# A nanobody against a Bradyrhizobium DUF6894 protein, mutation by mutation

The binder covers a surface where helical residues meet strand residues, bordered by a loop rich in acidic side chains. That surface belongs to a DUF6894 family protein from Bradyrhizobium, and the binder is a nanobody that reaches it mainly through CDR3. None of these designs has been made or tested, so structures and binding effects alike are predictions.

Target sequence: MAFAGMPRYYFDIENGEPYRDEVGEDLTDDQAAWRTALRLSREIEDRLAPGGTWRVQVSNSRQVTVFKIEIKSEWVEVKPPH

Starting nanobody: QVQLVESGGGPVEAGGSLRLSCAASGRTDSLYVMAWFRQAPGKEREFLSVLILSNGRSSIADSVKGRFTMSRDPAKITVYLQMNGLKPEDTAVYYCAASSLRLGRFNPSEELYDDWGQGTQVTVSS

Here is the predicted structure of the unmutated complex.
């Protein structure tokens, strides 16, 4: 039985330690993969503290990267006033 | 509120196998993932495995890959941890956890899991 089914997308995440998505999700197209990535990024935003960096990389089953999202926060050094 | 009840723990000889179960009840319709953690005396809680409830796919932590597998009952909100080739260092309390966050499947941080079982003891003798 052959399946010309939905494309599979992989969501690799980095928050200090890399997480490679060996599971993937079957999604209808790149737009559905983008909506999934946005949903994930909203959860990251809710937990983002200053000094953190999150990277989400979405690839298809041919291992081609289709989207990247980077969420970065920084402490900014307070300069003495002149 | 979600309730999680683990079962299937107990004593087992090294090299043996156990299958743990975790049944979820209550307000389970918002859950995205269920996971297994363990904690040996005096150690931090360790992530073992996570399963996506909608499709039954799972991932396993490298430390137990090849020996442990996670699965679910497709008819209800129940997950399993099959543990093979057990070693004395696997002795711990095993916890079931659940999260409504998509992020929980990618970041094995216990603070992403709001619902926890009481745990079941696994004791592996040499």
């Amino acid at each position: 039985m052959a399946f010309a089914g939905m494309p599979r997308y992989y969501f690799d995440i980095e928050n200090g330690e890399p997480y490679r998505d060996e599971v993937g999700e079957d999604l209808t197209d790149d737009q559905a993969a983008w909506r999934t990535a946005l949903r994930l990024s909203r959860e990251i935003e809710d937990r983002l503290a200053p000094g953190g960096t999150w990277r989400v990389q979405v690839s298809n089953s041919r291992q081609v990267t289709v989207f990247k999202i980077e969420i970065k926060s920084e402490w900014v050094e307070v300069k003495p006033p002149h | 509120q979600v309730q999680l009840v683990e079962s299937g723990g107990g004593p087992v000889e090294a090299g043996g196998s156990l299958r743990l179960s975790c049944a979820a009840s209550g307000r389970t319709d918002s859950l995205y993932v269920m996971a297994w953690f363990r904690q040996a005396p005096g150690k931090e809680r360790e992530f073992l495995s996570v399963l996506i409830l909608s499709n039954g796919r799972s991932s396993i932590a490298d430390s137990v890959k090849g020996r442990f597998t996670m699965s679910r009952d497709p008819a209800k909100i129940t997950v399993y941890l099959q543990m093979n080739g057990l070693k004395p260092e696997d002795t711990a309390v095993y916890y079931c956890a659940a999260s409504s966050l998509r992020l929980g499947r990618f970041n094995p941080s216990e603070e992403l899991y709001d619902d926890w079982g009481q745990g079941t003891q696994v004791t592996v003798s040499s």

Numbering runs sequentially along each chain, without an antibody scheme. Each step mutates the parent sequence, meaning the best design so far, and is compared with it. Mutated residues always belong to the binder.

## The helical face around target E43

Problem: Binder L101 rests against target E43 and R47, while S58 in CDR2 only grazes target V23. What do S58R and L101S do?

Solution: The pair scores below the parent sequence. S101 hydrogen-bonds to E43, R58 stays peripheral, and binder Y32 loses its hydrogen bond to target E25. Lost leucine packing may be the cost, though neither mutation is isolated.

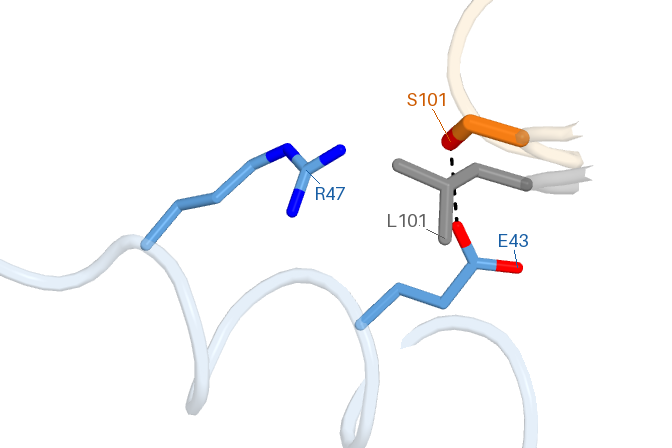
L101S beside target E43 and R47, with the old side chain gray, the new one orange and target residues blue. Each close-up shows one of several predicted models, with close polar atoms joined by dashes; some don't hold up in repeat predictions, and the text doesn't count them.

Problem: Binder L103 nestles among target L40, E43, I44 and W54, its backbone hydrogen-bonded to E43. How does L103V fare alongside L101I, at the E43 and R47 contact?

Solution: The result is about level, and the parent sequence stays. I101 keeps both partners, while V103 trades W54 for target I13 and binder L112 shifts from R47 to W54. Both positions appear to accept other aliphatic side chains.

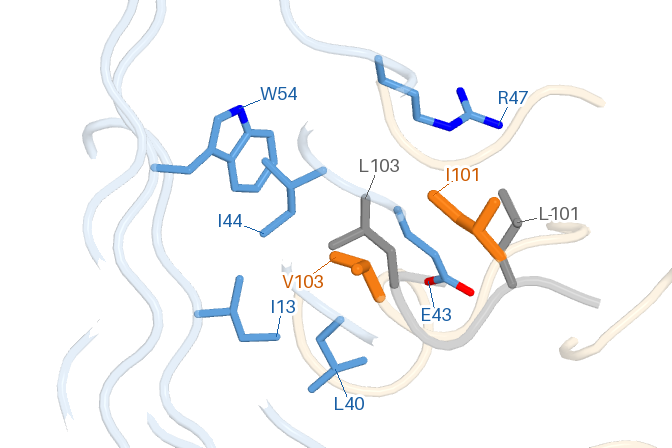
L103V and L101I with target I13, L40, E43, I44, R47 and W54.

Problem: What if those same leucines on the target helix change through L101Q and L103W?

Solution: This step is predicted to impair binding. W103 keeps the leucine's partners and adds target I13, but Q101 hardly reaches E43, and binder L112 leaves R47. Either lost packing at 101 or bulk at 103 could be responsible.

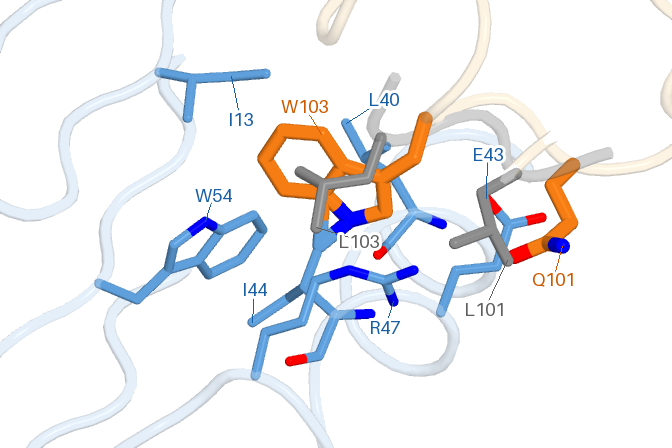
L103W and L101Q with target I13, L40, E43, I44, R47 and W54.

Problem: Binder R102 forms a salt bridge with target E25 while lying against the similarly charged target R39. What does R102K change?

Solution: Predicted binding is essentially unchanged. K102 loses the bridge and lies along target T36, R39 and L40, still positive beside R39. The added packing may offset the lost bridge.

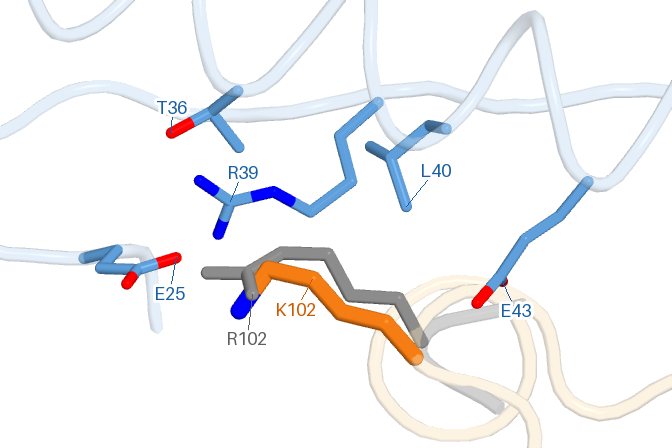
R102K with target E25, T36, R39, L40 and E43.

## The acidic loop and the neighbouring helix

Problem: Binder R57 touches target R8 and V23, hydrogen-bonds to the G24 backbone and pairs with D26. What follows from R57I together with L101N, at the E43 and R47 contact?

Solution: The variant scores far below the parent sequence, and its position on the target is uncertain. Isoleucine cannot supply arginine's polar contacts, and asparagine offers less nonpolar surface than leucine, so both could contribute.

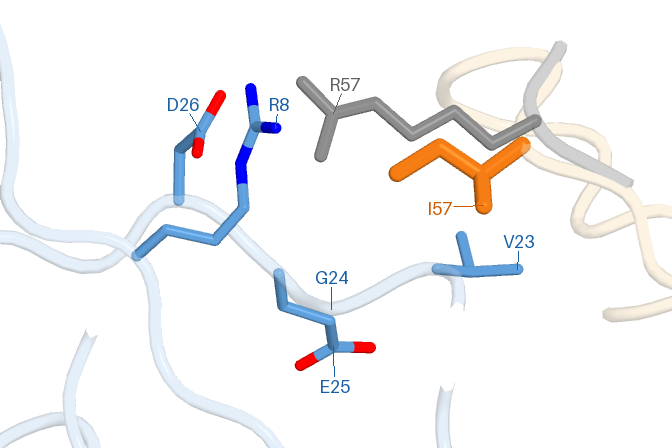
R57I, laid onto the earlier design's pose, with target R8, V23, G24, E25 and D26.

Problem: Binder R105 forms salt bridges with target D21 and E25 and a backbone hydrogen bond to Y19. How does R105Y fare with L101R, which replaces the leucine against E43 and R47?

Solution: Together they are predicted to impair binding severely, and no reliable arrangement emerges. Tyrosine probably leaves the acidic pair without a positive partner, while R101 may repel R47.

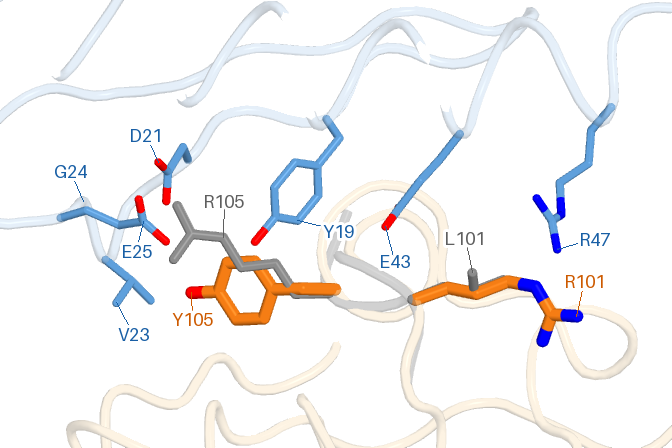
R105Y and L101R, laid onto the earlier design's pose, with target Y19, D21, E25, E43 and R47.

Problem: Binder R102 lies between target E25 and R39, and L103 among L40, E43, I44 and W54. What happens with R102E and L103I?

Solution: The step scores about the same, so the starting design remains the parent sequence. E102 pairs with R39 but sits near E25, and I103 contacts target I13, I44 and W54. Reversing the charge seems to exchange one attraction and repulsion for another.

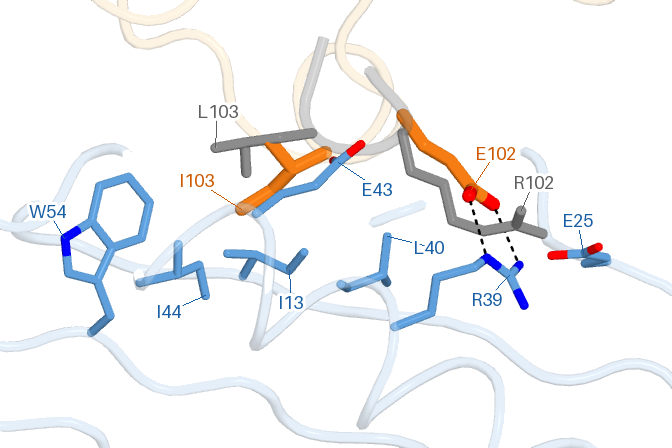
L103I and R102E with target I13, E25, R39, L40, E43, I44 and W54.

## The strand patch and the CDR2 edge

Problem: Binder F106 sits against target F11, I13, Y19, D21 and L40. What is the effect of F106P?

Solution: It scores far below the parent sequence, with no dependable model of the complex. Proline probably cannot fill the ring's space, and it may also distort the CDR3 backbone.

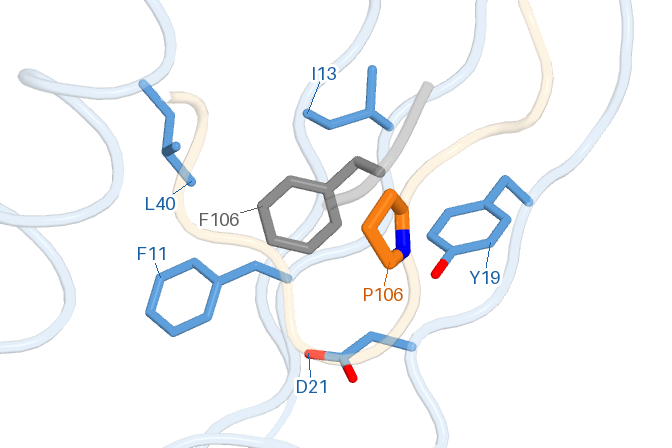
F106P with target F11, I13, Y19, D21 and L40.

Problem: What about F106M in that same patch, together with S100P at a serine that only brushes target E43?

Solution: Predicted binding holds steady, and neither mutation is kept. M106 retains F11, I13 and L40 while releasing Y19 and D21, and P100 remains marginal. Covering the hydrophobic centre appears to matter more than having a ring.

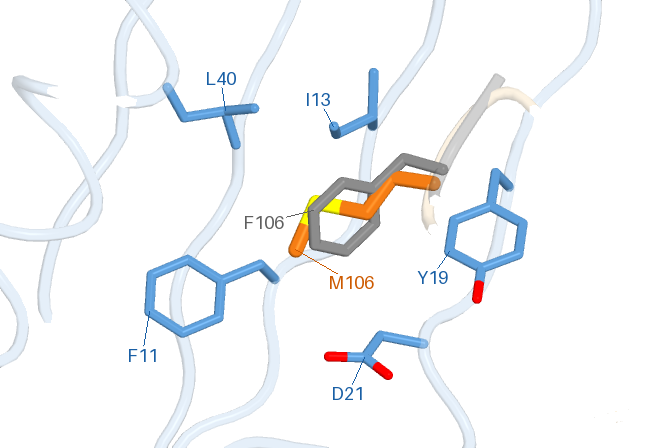
F106M with target F11, I13, Y19, D21 and L40.

Problem: Binder S58 makes only glancing contact with target V23. What does S58M do alone?

Solution: It scores level with the parent sequence. M58 engages V23 no more than serine does, which suggests that this position contributes little.

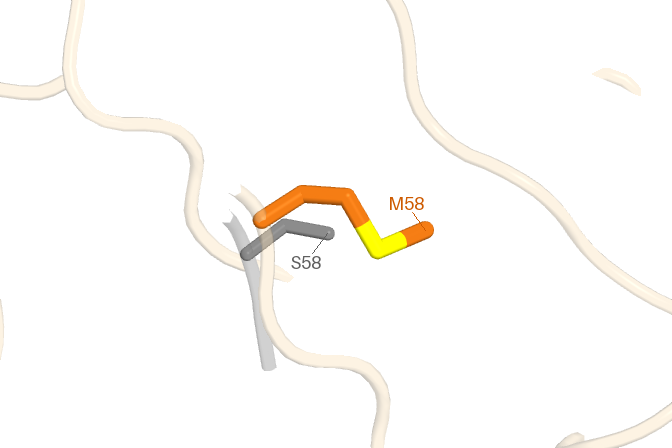
S58M, with no target residue close enough to be drawn.

Problem: Binder N107 lightly skims target N15 and W54. How does N107V fare?

Solution: The mutation is predicted to improve binding and enters the parent sequence. V107 settles against target I13 and Y19. Elsewhere, binder E111 gains a backbone hydrogen bond to target R47, and binder Y32 loses its bond to target E25. Valine likely extends the hydrophobic contact beside binder F106.

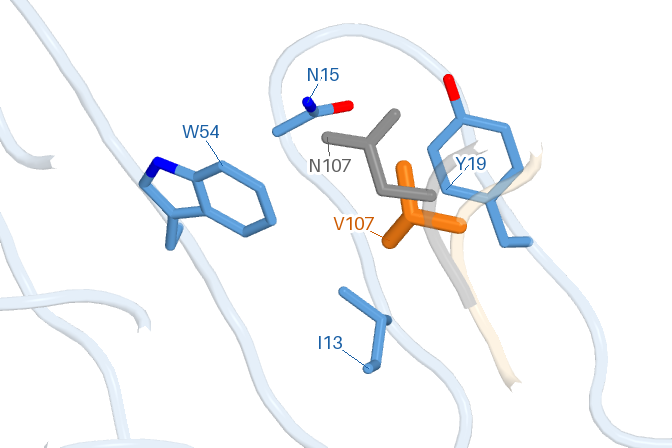
N107V with target I13, N15, Y19 and W54.

## CDR1 and CDR3 around target E25

Problem: Binder V33 has no steady target contact, and R102 still bridges to target E25 beside R39. What do V33A and R102L bring?

Solution: They score above the parent sequence, and both carry forward. L102 lies against target R39 and L40 and keeps the backbone bond to E43, while A33 makes no lasting contact. E25 picks up a hydrogen bond from binder Y32 and a salt bridge from R105, though binder E111 loses its bond. Packing without charge repulsion is a plausible benefit, but V33A may contribute too.

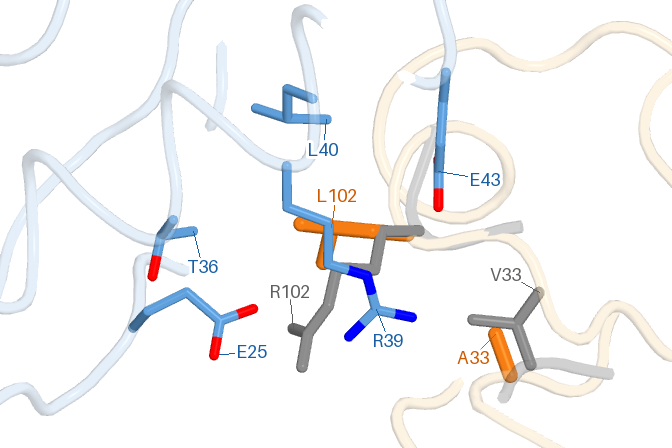
R102L and V33A with target E25, T36, R39, L40 and E43.

Problem: Binder L103 occupies the pocket lined by target L40, I44 and W54, and R105 engages target D21, E25 and the G24 backbone. What comes of L103Y and R105A?

Solution: The variant scores far below the parent sequence. Y103 reaches target I13 and R47, and CDR2 gains contacts around target V23, but A105 holds nothing steadily. The lost salt bridges and the larger ring are both plausible causes.

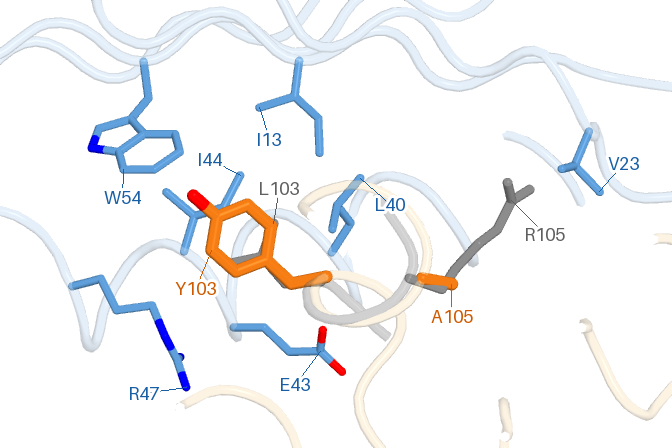
L103Y and R105A with target I13, V23, L40, E43, I44, R47 and W54.

Problem: Binder Y32 hydrogen-bonds to target E25, whereas E110 has no stable target partner. What do Y32I and E110P do?

Solution: This step is predicted to improve binding, and both mutations join the parent sequence. I32 merely grazes target R39 and P110 makes no steady contact, so the contacts do not explain the gain. Proline might stiffen CDR3, but that is conjecture.

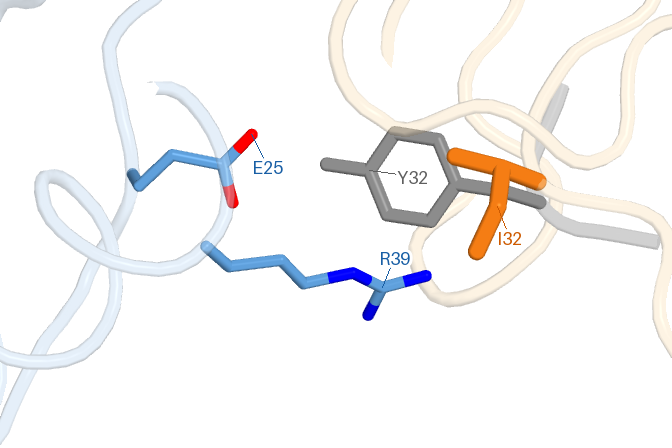
Y32I with target E25 and R39.

## Across the target from R47 to Y19

Problem: Binder L101 now leans on target E43, and L112 on target R47. How do L101N and L112D fare?

Solution: They score below the parent sequence, even though N101 still touches E43 and D112 forms a salt bridge with R47. The new charge pair may not repay the loss of nonpolar surface and the cost of drawing polar groups out of water.

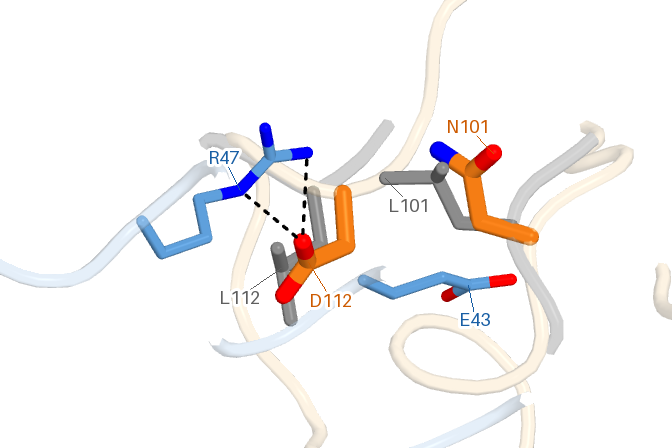
L101N and L112D with target E43 and R47.

Problem: Binder P108 rests on target Y19, and L103 sits among target L40, E43, I44 and W54. What happens with L103Y and P108G?

Solution: The pair is predicted to impair binding greatly, and the binder cannot be placed with confidence. Tyrosine may crowd the pocket, while glycine may loosen the loop.

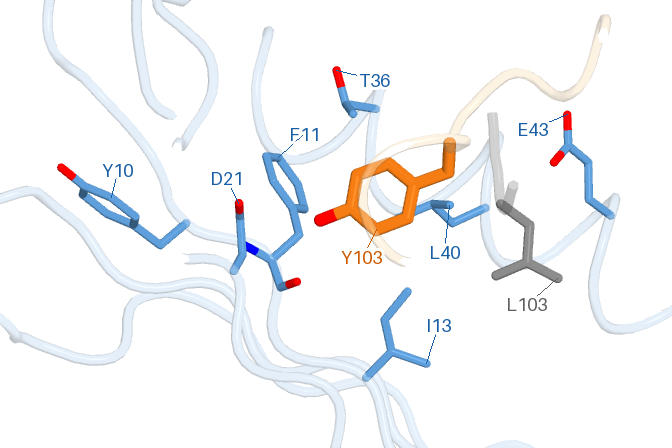
L103Y, laid onto the earlier design's pose, with target Y10, F11, I13, D21, T36, L40 and E43.

Problem: What does L103F do by itself in that same pocket?

Solution: It scores far below the parent sequence. F103 keeps all the leucine's partners and adds target I13 and R47, so lost contacts are not the explanation. A rigid ring probably fits poorly here, consistent with the tryptophan and tyrosine variants.

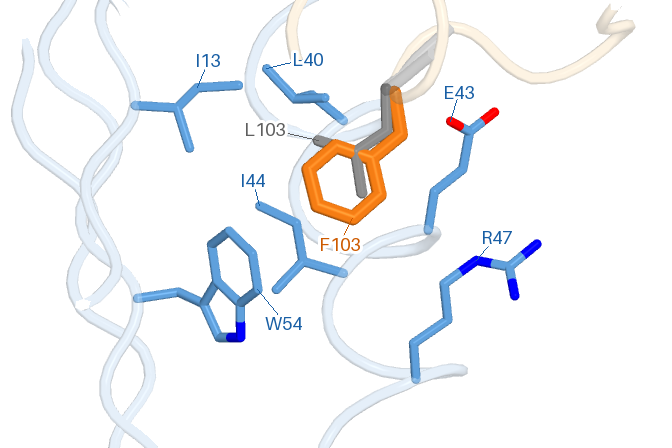
L103F with target I13, L40, E43, I44, R47 and W54.

Problem: Binder V107 covers target I13 and Y19, and P108 also touches Y19. What is the effect of V107W and P108M?

Solution: This step is predicted to impair binding sharply, leaving no trustworthy structure to inspect. Tryptophan may be too large, or the loop may depend on proline for its shape.

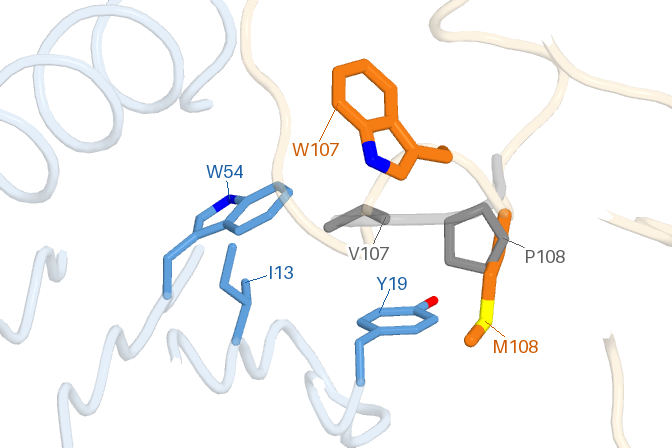
V107W and P108M, laid onto the earlier design's pose, with target I13, Y19 and W54.

Problem: Binder L101 lies against target E43. What does L101F change?

Solution: The variant scores about even with the parent sequence, which is retained. F101 rests on E43 as leucine does, suggesting that this position has room for a ring.

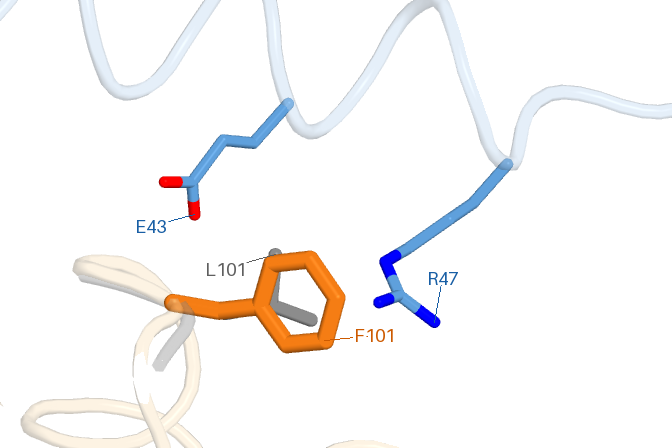
L101F with target E43 and R47.

## The whole interface

The best design carries Y32I, V33A, R102L, N107V and E110P. It scores far above the starting nanobody, and its interface is predicted with confidence.

Final nanobody: QVQLVESGGGPVEAGGSLRLSCAASGRTDSLIAMAWFRQAPGKEREFLSVLILSNGRSSIADSVKGRFTMSRDPAKITVYLQMNGLKPEDTAVYYCAASSLLLGRFVPSPELYDDWGQGTQVTVSS

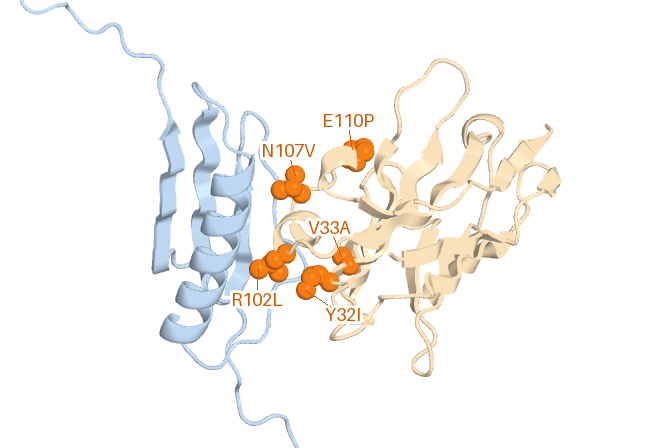
The final complex, with the target pale blue, the binder pale orange and side chains that differ from the start as orange spheres.

The predictions favor a hydrophobic CDR3 spanning the target's helix and strands. Binder 103 suits an aliphatic side chain near target I44 and W54: leucine is retained, and variants with valine or isoleucine hold level. Binder 106 suits phenylalanine or methionine over target F11, I13 and L40. Valine at 107, against target I13 and Y19, is the only gain isolated by a single mutation, and proline at 108 shares the Y19 contact.

Around this core, the predictions favor keeping binder R105 opposite target D21 and E25, and binder R57 opposite target D26, although each is replaced only alongside another mutation. Nonpolar residues are favored at binder 101, 102 and 112, even beside charged target side chains, again largely on paired evidence.

The changes to avoid are aromatic rings at 103, proline at 106 and, less certainly, polar residues at 101 or bulk at 107 combined with loss of P108. On this target, a side chain that fits is predicted to do better than one that simply touches more residues.